# Shaping a nanobody against RecF

Our target is the DNA replication and repair protein RecF from Pseudoalteromonas atlantica.

Target sequence: MKLDSVQIRNLRNLQHVTFKPSHGVNFILGINGSGKSSILEAIHYLGFGRSFRTSKHKNVIQNEQESFTVFCECLEDSTTQRLGLSRSINDTVSVSINGIKGNKVSDLVSLLPVQIFTPQSSDILLGAPKLRRKYIDWCLFHVEHSFLTCSNAYSRLLKHNNALCRKQQVGYANPQRVYWTDLLAQYGSELTEFRNAMMTRLIPLITSNLAQFLPEFCVEISYYRGWEKGLELNEALTKSADRDYKNGYISVGPHKADVRFKISGKPAQEVLSRGQLRMLVAALQLATTQCLMSYTQKTCIFLLDDVGAELDAAKREVFIDRLLESNTQLFVTAIEEHQLEFIDKYQNKKMFHVEHGQVREES

Starting nanobody, numbered sequentially along the chain: EVQLVESGGGLVQPGRSLTLSCAASGFTFSEYDYSWYRQAPGKQRELVALIYGGSTLYADSVKGRFTISRDNAKNSIYLQMNSLRPEDTALYYCAAELTWLFTGYEDTDYWGQGTQVTVSS

Here is the predicted structure of the unmutated complex.
């Protein structure tokens, strides 16, 4: 789905903002603190049910307000869809789909695949393995219908099994421990099958994109499933059991998985410059956009925060062109208009100016 | 405020049935997965049943006898307990946990106060 209109209420400095984006590329100009990243945060909230800037929902709500609301109209198969999300100080989330309330956040976010590229996006490569697992899992969520159910079951079983490990650590054994560990292994194996299949789809796309963005490097991409090769997960859990009970947590499984990027046998983050790491991230996010379109025919909404700081002019243009070729709706923030001097080549575009939390369409 | 309030517990004879209810308020009911836990005297709390994304999962000791369900219109979760046995005697808790979309930012469970089920003649 592509956004036809966006309405934002009481989100940071955005008291009441309405605008009608282009289905192509939307440029959002403003100085720091004007509200341009808050516009991206609003759209991100529709696609993730949470902020990319903070884990604390209260920081997103405008001062002295009880809640924020983001509403959009979007086009799917010539039919207008009306989607809304509101979140209160009391952590009540309300989702509306075509005027019907009581929907799950997962129902909303499944309709609006959103990706974001920010100054912090290199954390996918530099940060903990959890960020690389979220990268795969975002694509799985939108492509594999049964992924969410499996992932939720594994997460809850992991939490329960960790609690059993902590109780045994203090000398209290649960007689049904093996039953719960066997269920953890069952769902963990299924989750790993989803991720292996997804990596098989993503690796060729990433490799193709890297030929354009980093042609001087051969990046080796592999998936570590979170336990030793040659073992089934139940065997690995049995082998680690004494250590896990001593330490009070489950130490093997898909929650320990990682995606590894190597150049000549070394981690790519130790070889690549900061600018080259940003290009690797761009290649990764383009690949998930391409995968989404290939398998679901869904359009991705892509958010580029502070494009002038993150990419040089030639790389900006190539990245935007490749995203538009994937039928992507783009929202690009920049401080200064000269950072966007390539803009005239795009036919389907709009320019917006943001000052003091107010949005004005140019022309 | 977020609240989970269990009801329907009581004294019941072996082989009989009982239905527990859990009323949820103060949050968007559809955003959470729900479970029933129980704690017998002198024992640790154990997972009994889980309902998530339209699927269910049961402890081995209650499989085939207990059924978890949810009613989104009433913001309620139920545990139908059939063929009750004395070893089912416990304090039964309803719990709510966010979907995986939120697990990366918080490790927050909501718990009810529990409802007592006693199975004896």
């Amino acid at each position: 789905m592509k956004l036809d209109s966006v309405q934002i209420r009481n989100l940071r400095n955005l008291q009441h903002v309405t605008f009608k984006p282009s289905h192509g590329v939307n440029f959002i100009l403003g100085i720091n603190g004007s509200g341009k990243s808050s516009i991206l945060e609003a759209i991100h909230y529709l696609g993730f049910g949470r902020s990319f800037r903070t884990s604390k929902h209260k920081n997103v709500i405008q001062n002295e307000q009880e809640s924020f609301t983001v509403f959009c109209e979007c086009l799917e198969d010539s039919t207008t869809q009306r989607l809304g999300l509101s979140r209160s100080i009391n952590d009540t989330v309300s989702v509306s789909i075509n005027g019907i309330k009581g929907n799950k956040v997962s129902d909303l976010v499944s309709l609006l695949p959103v990706q974001i590229f920010t100054p912090q996006s290199s954390d996918i490569l530099l940060g903990a393995p959890k960020l690389r697992r979220k990268y795969i899992d975002w694509c799985l969520f939108h492509v594999e219908h049964s992924f969410l159910t499996c992932s939720n079951a594994y997460s809850r079983l992991l939490k329960h099994n960790n609690a059993l490990c902590r109780k045994q650590q203090v000398g209290y054994a649960n007689p049904q421990r093996v039953y719960w560990t066997d269920l953890l292994a069952q769902y963990g194996s299924e989750l790993t099958e989803f991720r292996n299949a997804m990596m098989t789809r993503l690796i060729p796309l990433i490799t193709s994109n890297l030929a354009q963005f980093l042609p001087e490097f051969c990046v080796e991409i592999s998936y570590y499933r979170g336990w030793e090769k040659g073992l089934e997960l139940n065997e690995a859990l049995t082998k680690s059991a004494d250590r896990d009970y001593k330490n009070g947590y489950i130490s093997v499984g898909p929650h320990k998985a990682d995606v590894r990027f190597k150049i000549s046998g070394k981690p790519a983050q130790e070889v690549l410059s900061r600018g080259q790491l940003r290009m690797l991230v761009a290649a990764l996010q383009l690949a998930t956009t391409q995968c989404l379109m290939s398998y679901t025919q869904k359009t991705c909404i892509f958010l580029l925060d502070d494009v002038g700081a993150e990419l040089d002019a030639a790389k900006r243009e190539v990245f935007i062109d490749r995203l538009l070729e994937s039928n992507t709706q783009l929202f690009v923030t920049a401080i200064e208009e000269h950072q966007l001097e390539f803009i005239d080549k795009y036919q389907n575009k709009k320019m917006f100016h943001v000052e003091h939390g107010q949005v004005r369409e140019e022309s | 405020e977020v609240q989970l309030v269990e009801s329907g517990g009581g004294l019941v004879q072996p082989g009989r049935s009982l239905t527990l209810s859990c009323a949820a308020s103060g949050f968007t009911f559809s955003e959470y997965d729900y479970s029933w836990y129980r704690q017998a005297p002198g024992k640790q709390r154990e997972l009994v049943a889980l309902i998530y994304g339209g699927s269910t999962l049961y402890a081995d000791s209650v499989k085939g006898r207990f059924t978890i369900s949810r009613d989104n219109a009433k913001n309620s979760i139920y545990l139908q307990m059939n063929s009750l046995r004395p070893e089912d005697t416990a304090l039964y808790y309803c719990a709510a946990e966010l979907t995986w979309l939120f697990t990366g930012y918080e490790d927050t469970d909501y718990w009810g106060q529990g409802t007592q089920v006693t199975v004896s003649s």

Every structure and binding effect here is computed rather than measured.

## CDR3 and its surroundings

If we make F102Y/T103S/Y105T in CDR3, binding is likely to stay equally poor. Neither this design nor the start can be placed reliably on RecF, so we have no contacts to compare. The start remains our reference, the design to beat.

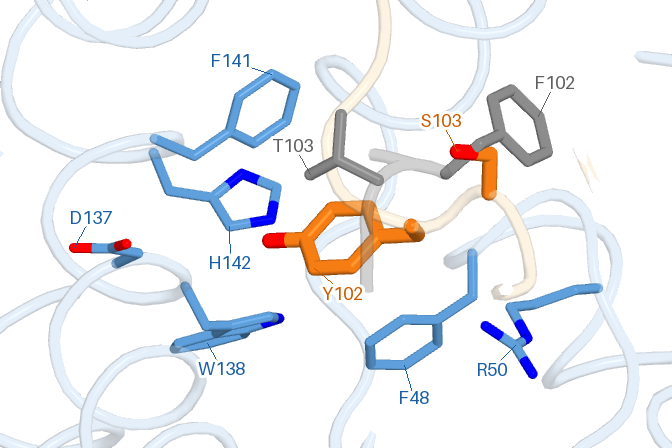
F102Y and T103S near RecF F48, R50 and W138, with the old binder overlaid on the new pose, old side chains gray, new ones orange and target residues blue. Each close-up shows one of several predicted models, with close polar atoms joined by dashes; the text follows the consensus of the predictions, so the two can differ.

Versus the reference, T103S/Y105T is probably the stronger binder, and we carry it forward. A pose emerges in which S103 grazes target R50 and K134, and T105 grazes target S55. Only F102Y separates this design from the previous one, so the extra hydroxyl at binder position 102 appears unwelcome.

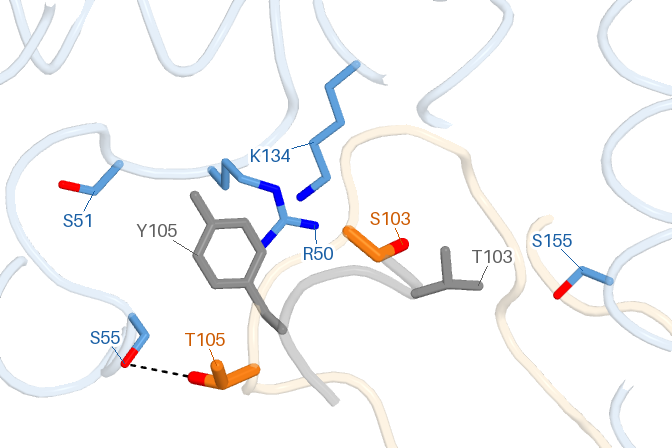
Y105T and T103S near RecF R50, S55 and K134.

## Across the three loops

Set against the new reference, Y34M/S35G/L98T is predicted to bind slightly more weakly, and we leave it. Binder Y34 and L98 have no consistent target partner, whereas S35 in CDR1 hydrogen-bonds to RecF R156. Glycine removes that hydroxyl, a plausible cost, but the pose becomes uncertain and we cannot separate the replacements.

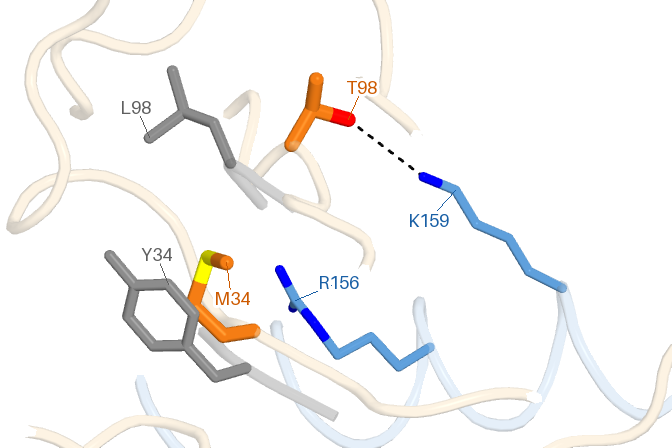
L98T and Y34M near RecF R156 and K159.

Carrying S30Y/A59R/S103Q, the nanobody is expected to bind worse, so the reference stands. There, S30 hydrogen-bonds to the backbone of target G102, A59 in CDR2 rests against target W180, and S103 skims target R50 and K134. All these small side chains grow, which suggests crowding, though we have no dependable new pose to check.

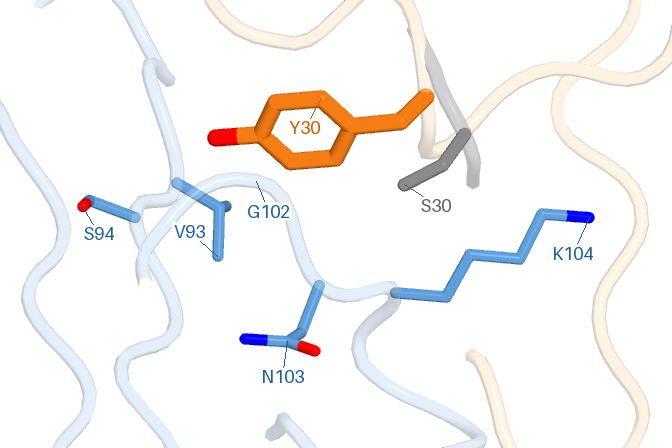
S30Y near RecF V93, G102 and K104.

Predicted binding after L101M/S103E is weaker, and we keep neither. In the reference, L101 lies against RecF D137. Methionine is more flexible, and glutamate might seem suited to the positive target residues R50 and K134, yet the design finds no clear pose. Complementary charge is apparently not enough in this pair.

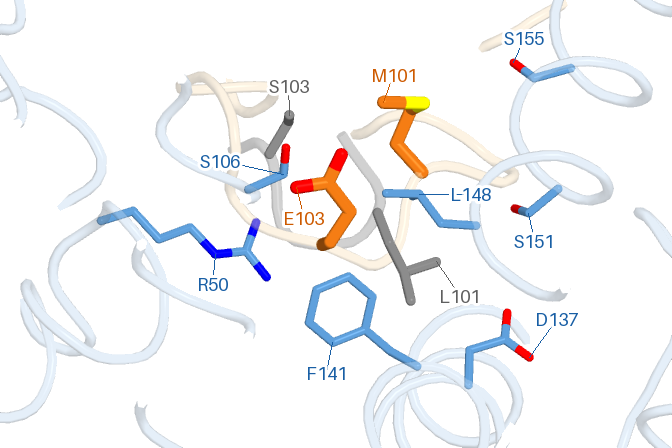
L101M and S103E near RecF R50, D137 and F141.

If we make S55R/L98T, binding is likely to be slightly poorer, and the reference stays. S55 in CDR2 only brushes target T149, and L98 has no lasting target contact. Arginine adds length and charge, but with the new placement unresolved, the contacts do not explain the decline.

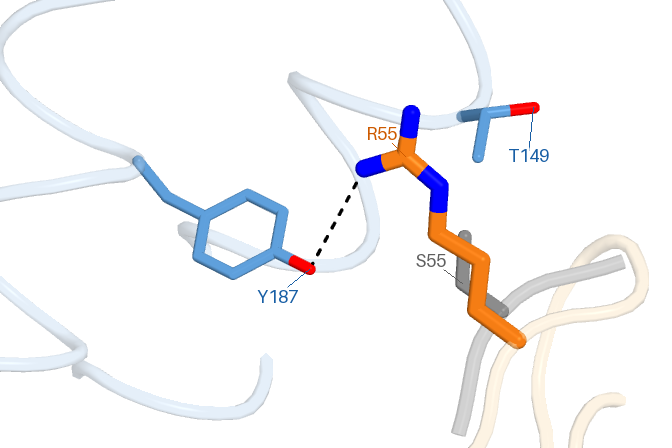
S55R near RecF T149 and Y187.

Versus the reference, L50M/L98T/T99V/W100N/L101W is probably the stronger binder, and we adopt the whole set. In CDR2, M50 lies against target R156 as leucine does, while T98 gains a backbone hydrogen bond to that arginine. V99 has a lighter touch on target N152 than threonine has.

Notice where the large aromatic ring goes. W100 rests on target S106, V109 and F141, whereas N100 merely skims target R50, S151 and N152. Next door, leucine against target D137 gives way to W101 against target K134, whose long side chain can suit an indole ring. Elsewhere, binder T28 and E31 meet target V93, the G104 backbone hydrogen-bonds to target R87, and S30 loses its bond to target G102. This looks like a reseating of the loops, for which no single replacement can take credit.

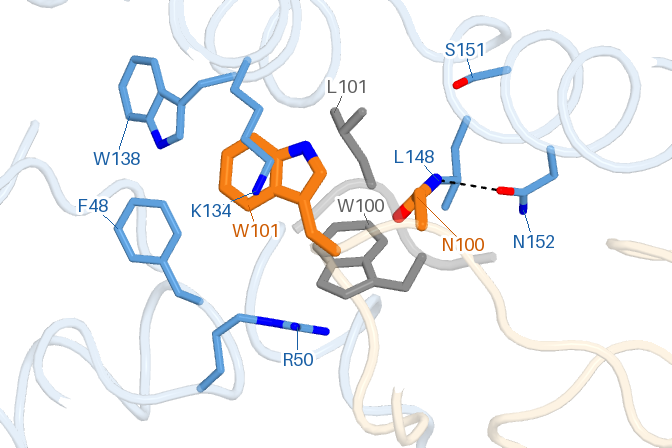
L101W and W100N near RecF R50, K134, W138 and N152.

## Polar contacts around CDR3

Set against this reference, E31I/G104V/D109Y is a far weaker binder in the prediction, with no settled pose, and we discard it. In the reference, E31 lies against target V93, K104 and V105 and hydrogen-bonds to the backbone of that last residue. The G104 backbone bonds to target R87, and D109 forms a salt bridge with target K159. Removing the carboxylates and restricting a flexible glycine could each contribute.

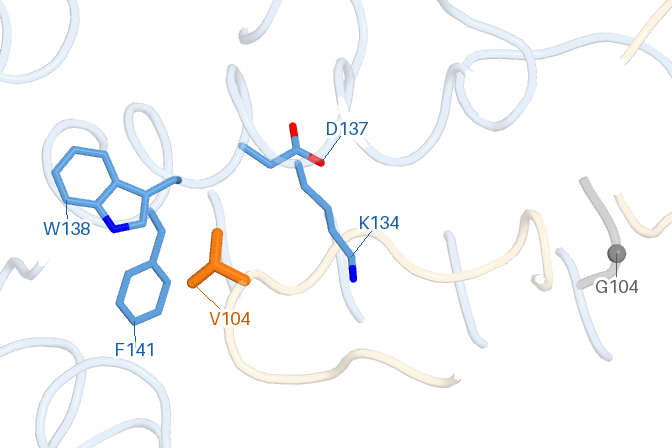
G104V with RecF K134, D137 and W138, the old binder overlaid on the new pose.

Carrying M50F/N100D/T105E, the nanobody is expected to bind worse, so we keep the reference. A rigid ring replaces the methionine against target R156. Negative charges arrive where N100 skims target R50, S151 and N152 and where T105 brushes target R87. Without a trustworthy pose, we cannot tell whether shape or charge is responsible.

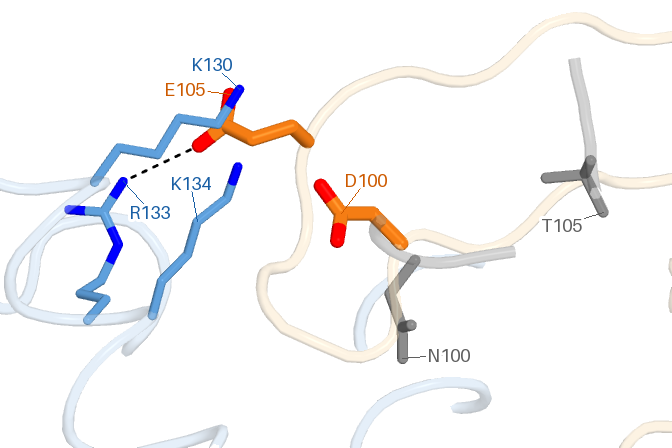
T105E and N100D with RecF K130, R133 and K134, the old binder overlaid on the new pose.

Computed binding after N100D alone is far weaker, and asparagine stays. Its light contacts do not explain so large a drop, or why the pose becomes uncertain. Aspartate is nearly the same size, so the added charge or the missing hydrogen-bond donor may matter, despite the nearby target R50.

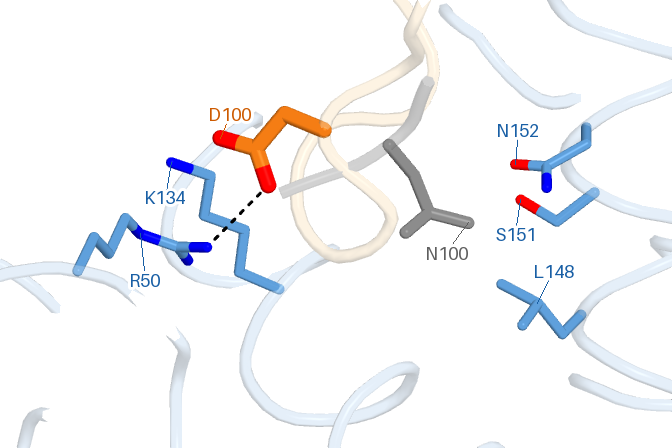
N100D near RecF R50, S151 and N152.

If we make E106T, binding is likely to be far better, and this becomes the reference. Binder E106 hydrogen-bonds to target H57 and forms a salt bridge with target R87, but it also presses its negative charge close to target D91. Threonine gives up those bonds and remains against the aspartate as a short, neutral neighbor. Relieving the repulsion plausibly outweighs the attractions lost.

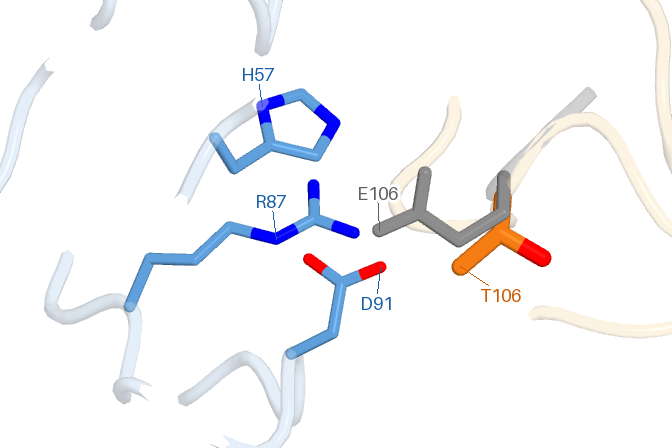
E106T near RecF H57, R87 and D91.

## CDR3 and CDR1 beside RecF R50 and V93

Versus the reference, S103T is probably a much weaker binder, so we retain serine. By now the S103 backbone hydrogen-bonds to target R50, while restoring the original threonine leaves no reliable pose. Its branched side chain may crowd the site or disfavor the loop shape behind that bond. This fits the glutamine and glutamate designs too, although those carry other replacements.

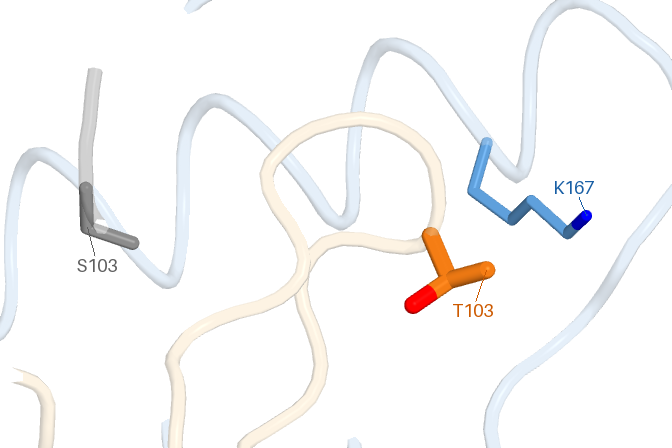
S103T with RecF K167, the old binder overlaid on the new pose.

The T28Y design, set against the reference, is predicted to be a far weaker binder, and we set it aside. T28 in CDR1 nestles against target V93 and hydrogen-bonds to its backbone. Tyrosine holds its hydroxyl much farther out, probably too far to reproduce that fit, and the new placement is unclear.

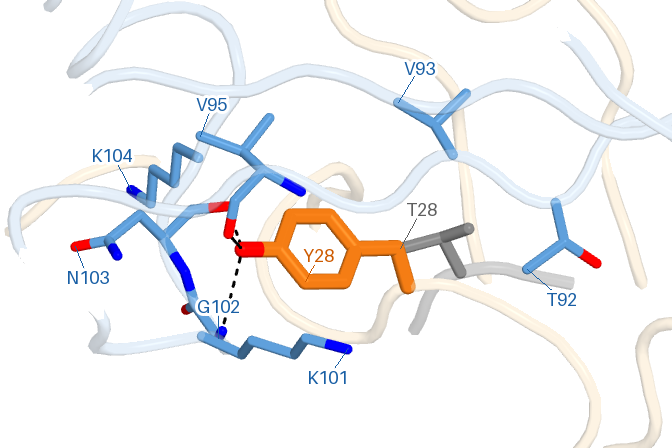
T28Y near RecF T92, V93 and K104.

Modelled binding after N100D, now alongside T106, is again far weaker, and the reference holds. This time we have a pose to inspect. N100 grazes target R50 and S155, while D100 grazes target R50 and N152. Farther away, binder Y52 gains contact with target N152, and E97 gains a salt bridge to target R156 and contact with target K159. Meanwhile, E31 leaves target K104, framework Q44 leaves target Y172, and framework R45 loses its backbone bond to target K167. The local contacts explain little, so the cost may lie in this wider shift.

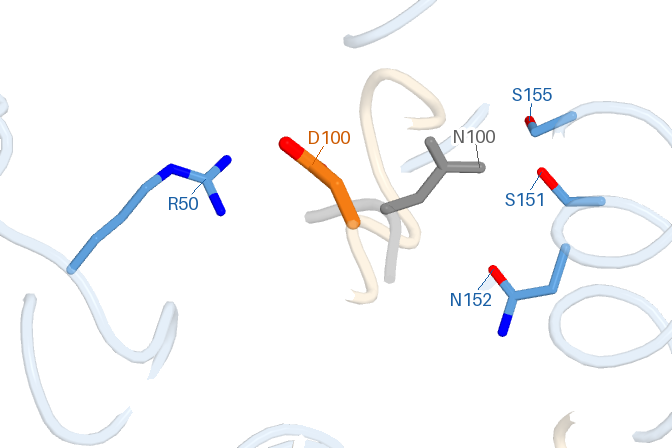
N100D near RecF R50, N152 and S155.

## The whole interface

The best design carries L50M/L98T/T99V/W100N/L101W/T103S/Y105T/E106T. It is predicted to bind far better than the start, with moderate confidence in its interface.

Its sequence: EVQLVESGGGLVQPGRSLTLSCAASGFTFSEYDYSWYRQAPGKQRELVAMIYGGSTLYADSVKGRFTISRDNAKNSIYLQMNSLRPEDTALYYCAAETVNWFSGTTDTDYWGQGTQVTVSS

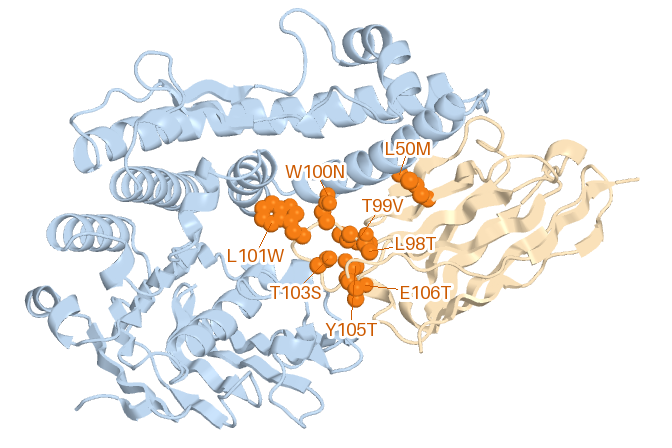
The whole complex, with RecF pale blue, the nanobody pale orange and side chains that differ from the start as orange spheres.

So what does RecF want? In CDR3, the predictions favor a design with aromatic W101 against target K134, D137 and W138, and F102 against hydrophobic target F48, V109, W138 and F141. Small S103 and G104 offer backbone bonds to target R50 and R87. Acidic E97 and D109 pair with target K159, while position 106, beside target D91, does better with neutral threonine.

In CDR1, the favored design keeps compact, polar T28 on target V93 and E31 bonded to the backbone of target V105. Binder L47, M50, Y52, L57 and A59 provide largely hydrophobic cover around target L157, W180 and Y187, and framework residues add hydrogen bonds to target K167 and Q176. Most of these contacts are not tested individually.

The clearest predicted things to avoid are acidic side chains at binder positions 100 and 106, threonine in place of serine at 103, and tyrosine at 28 or 102.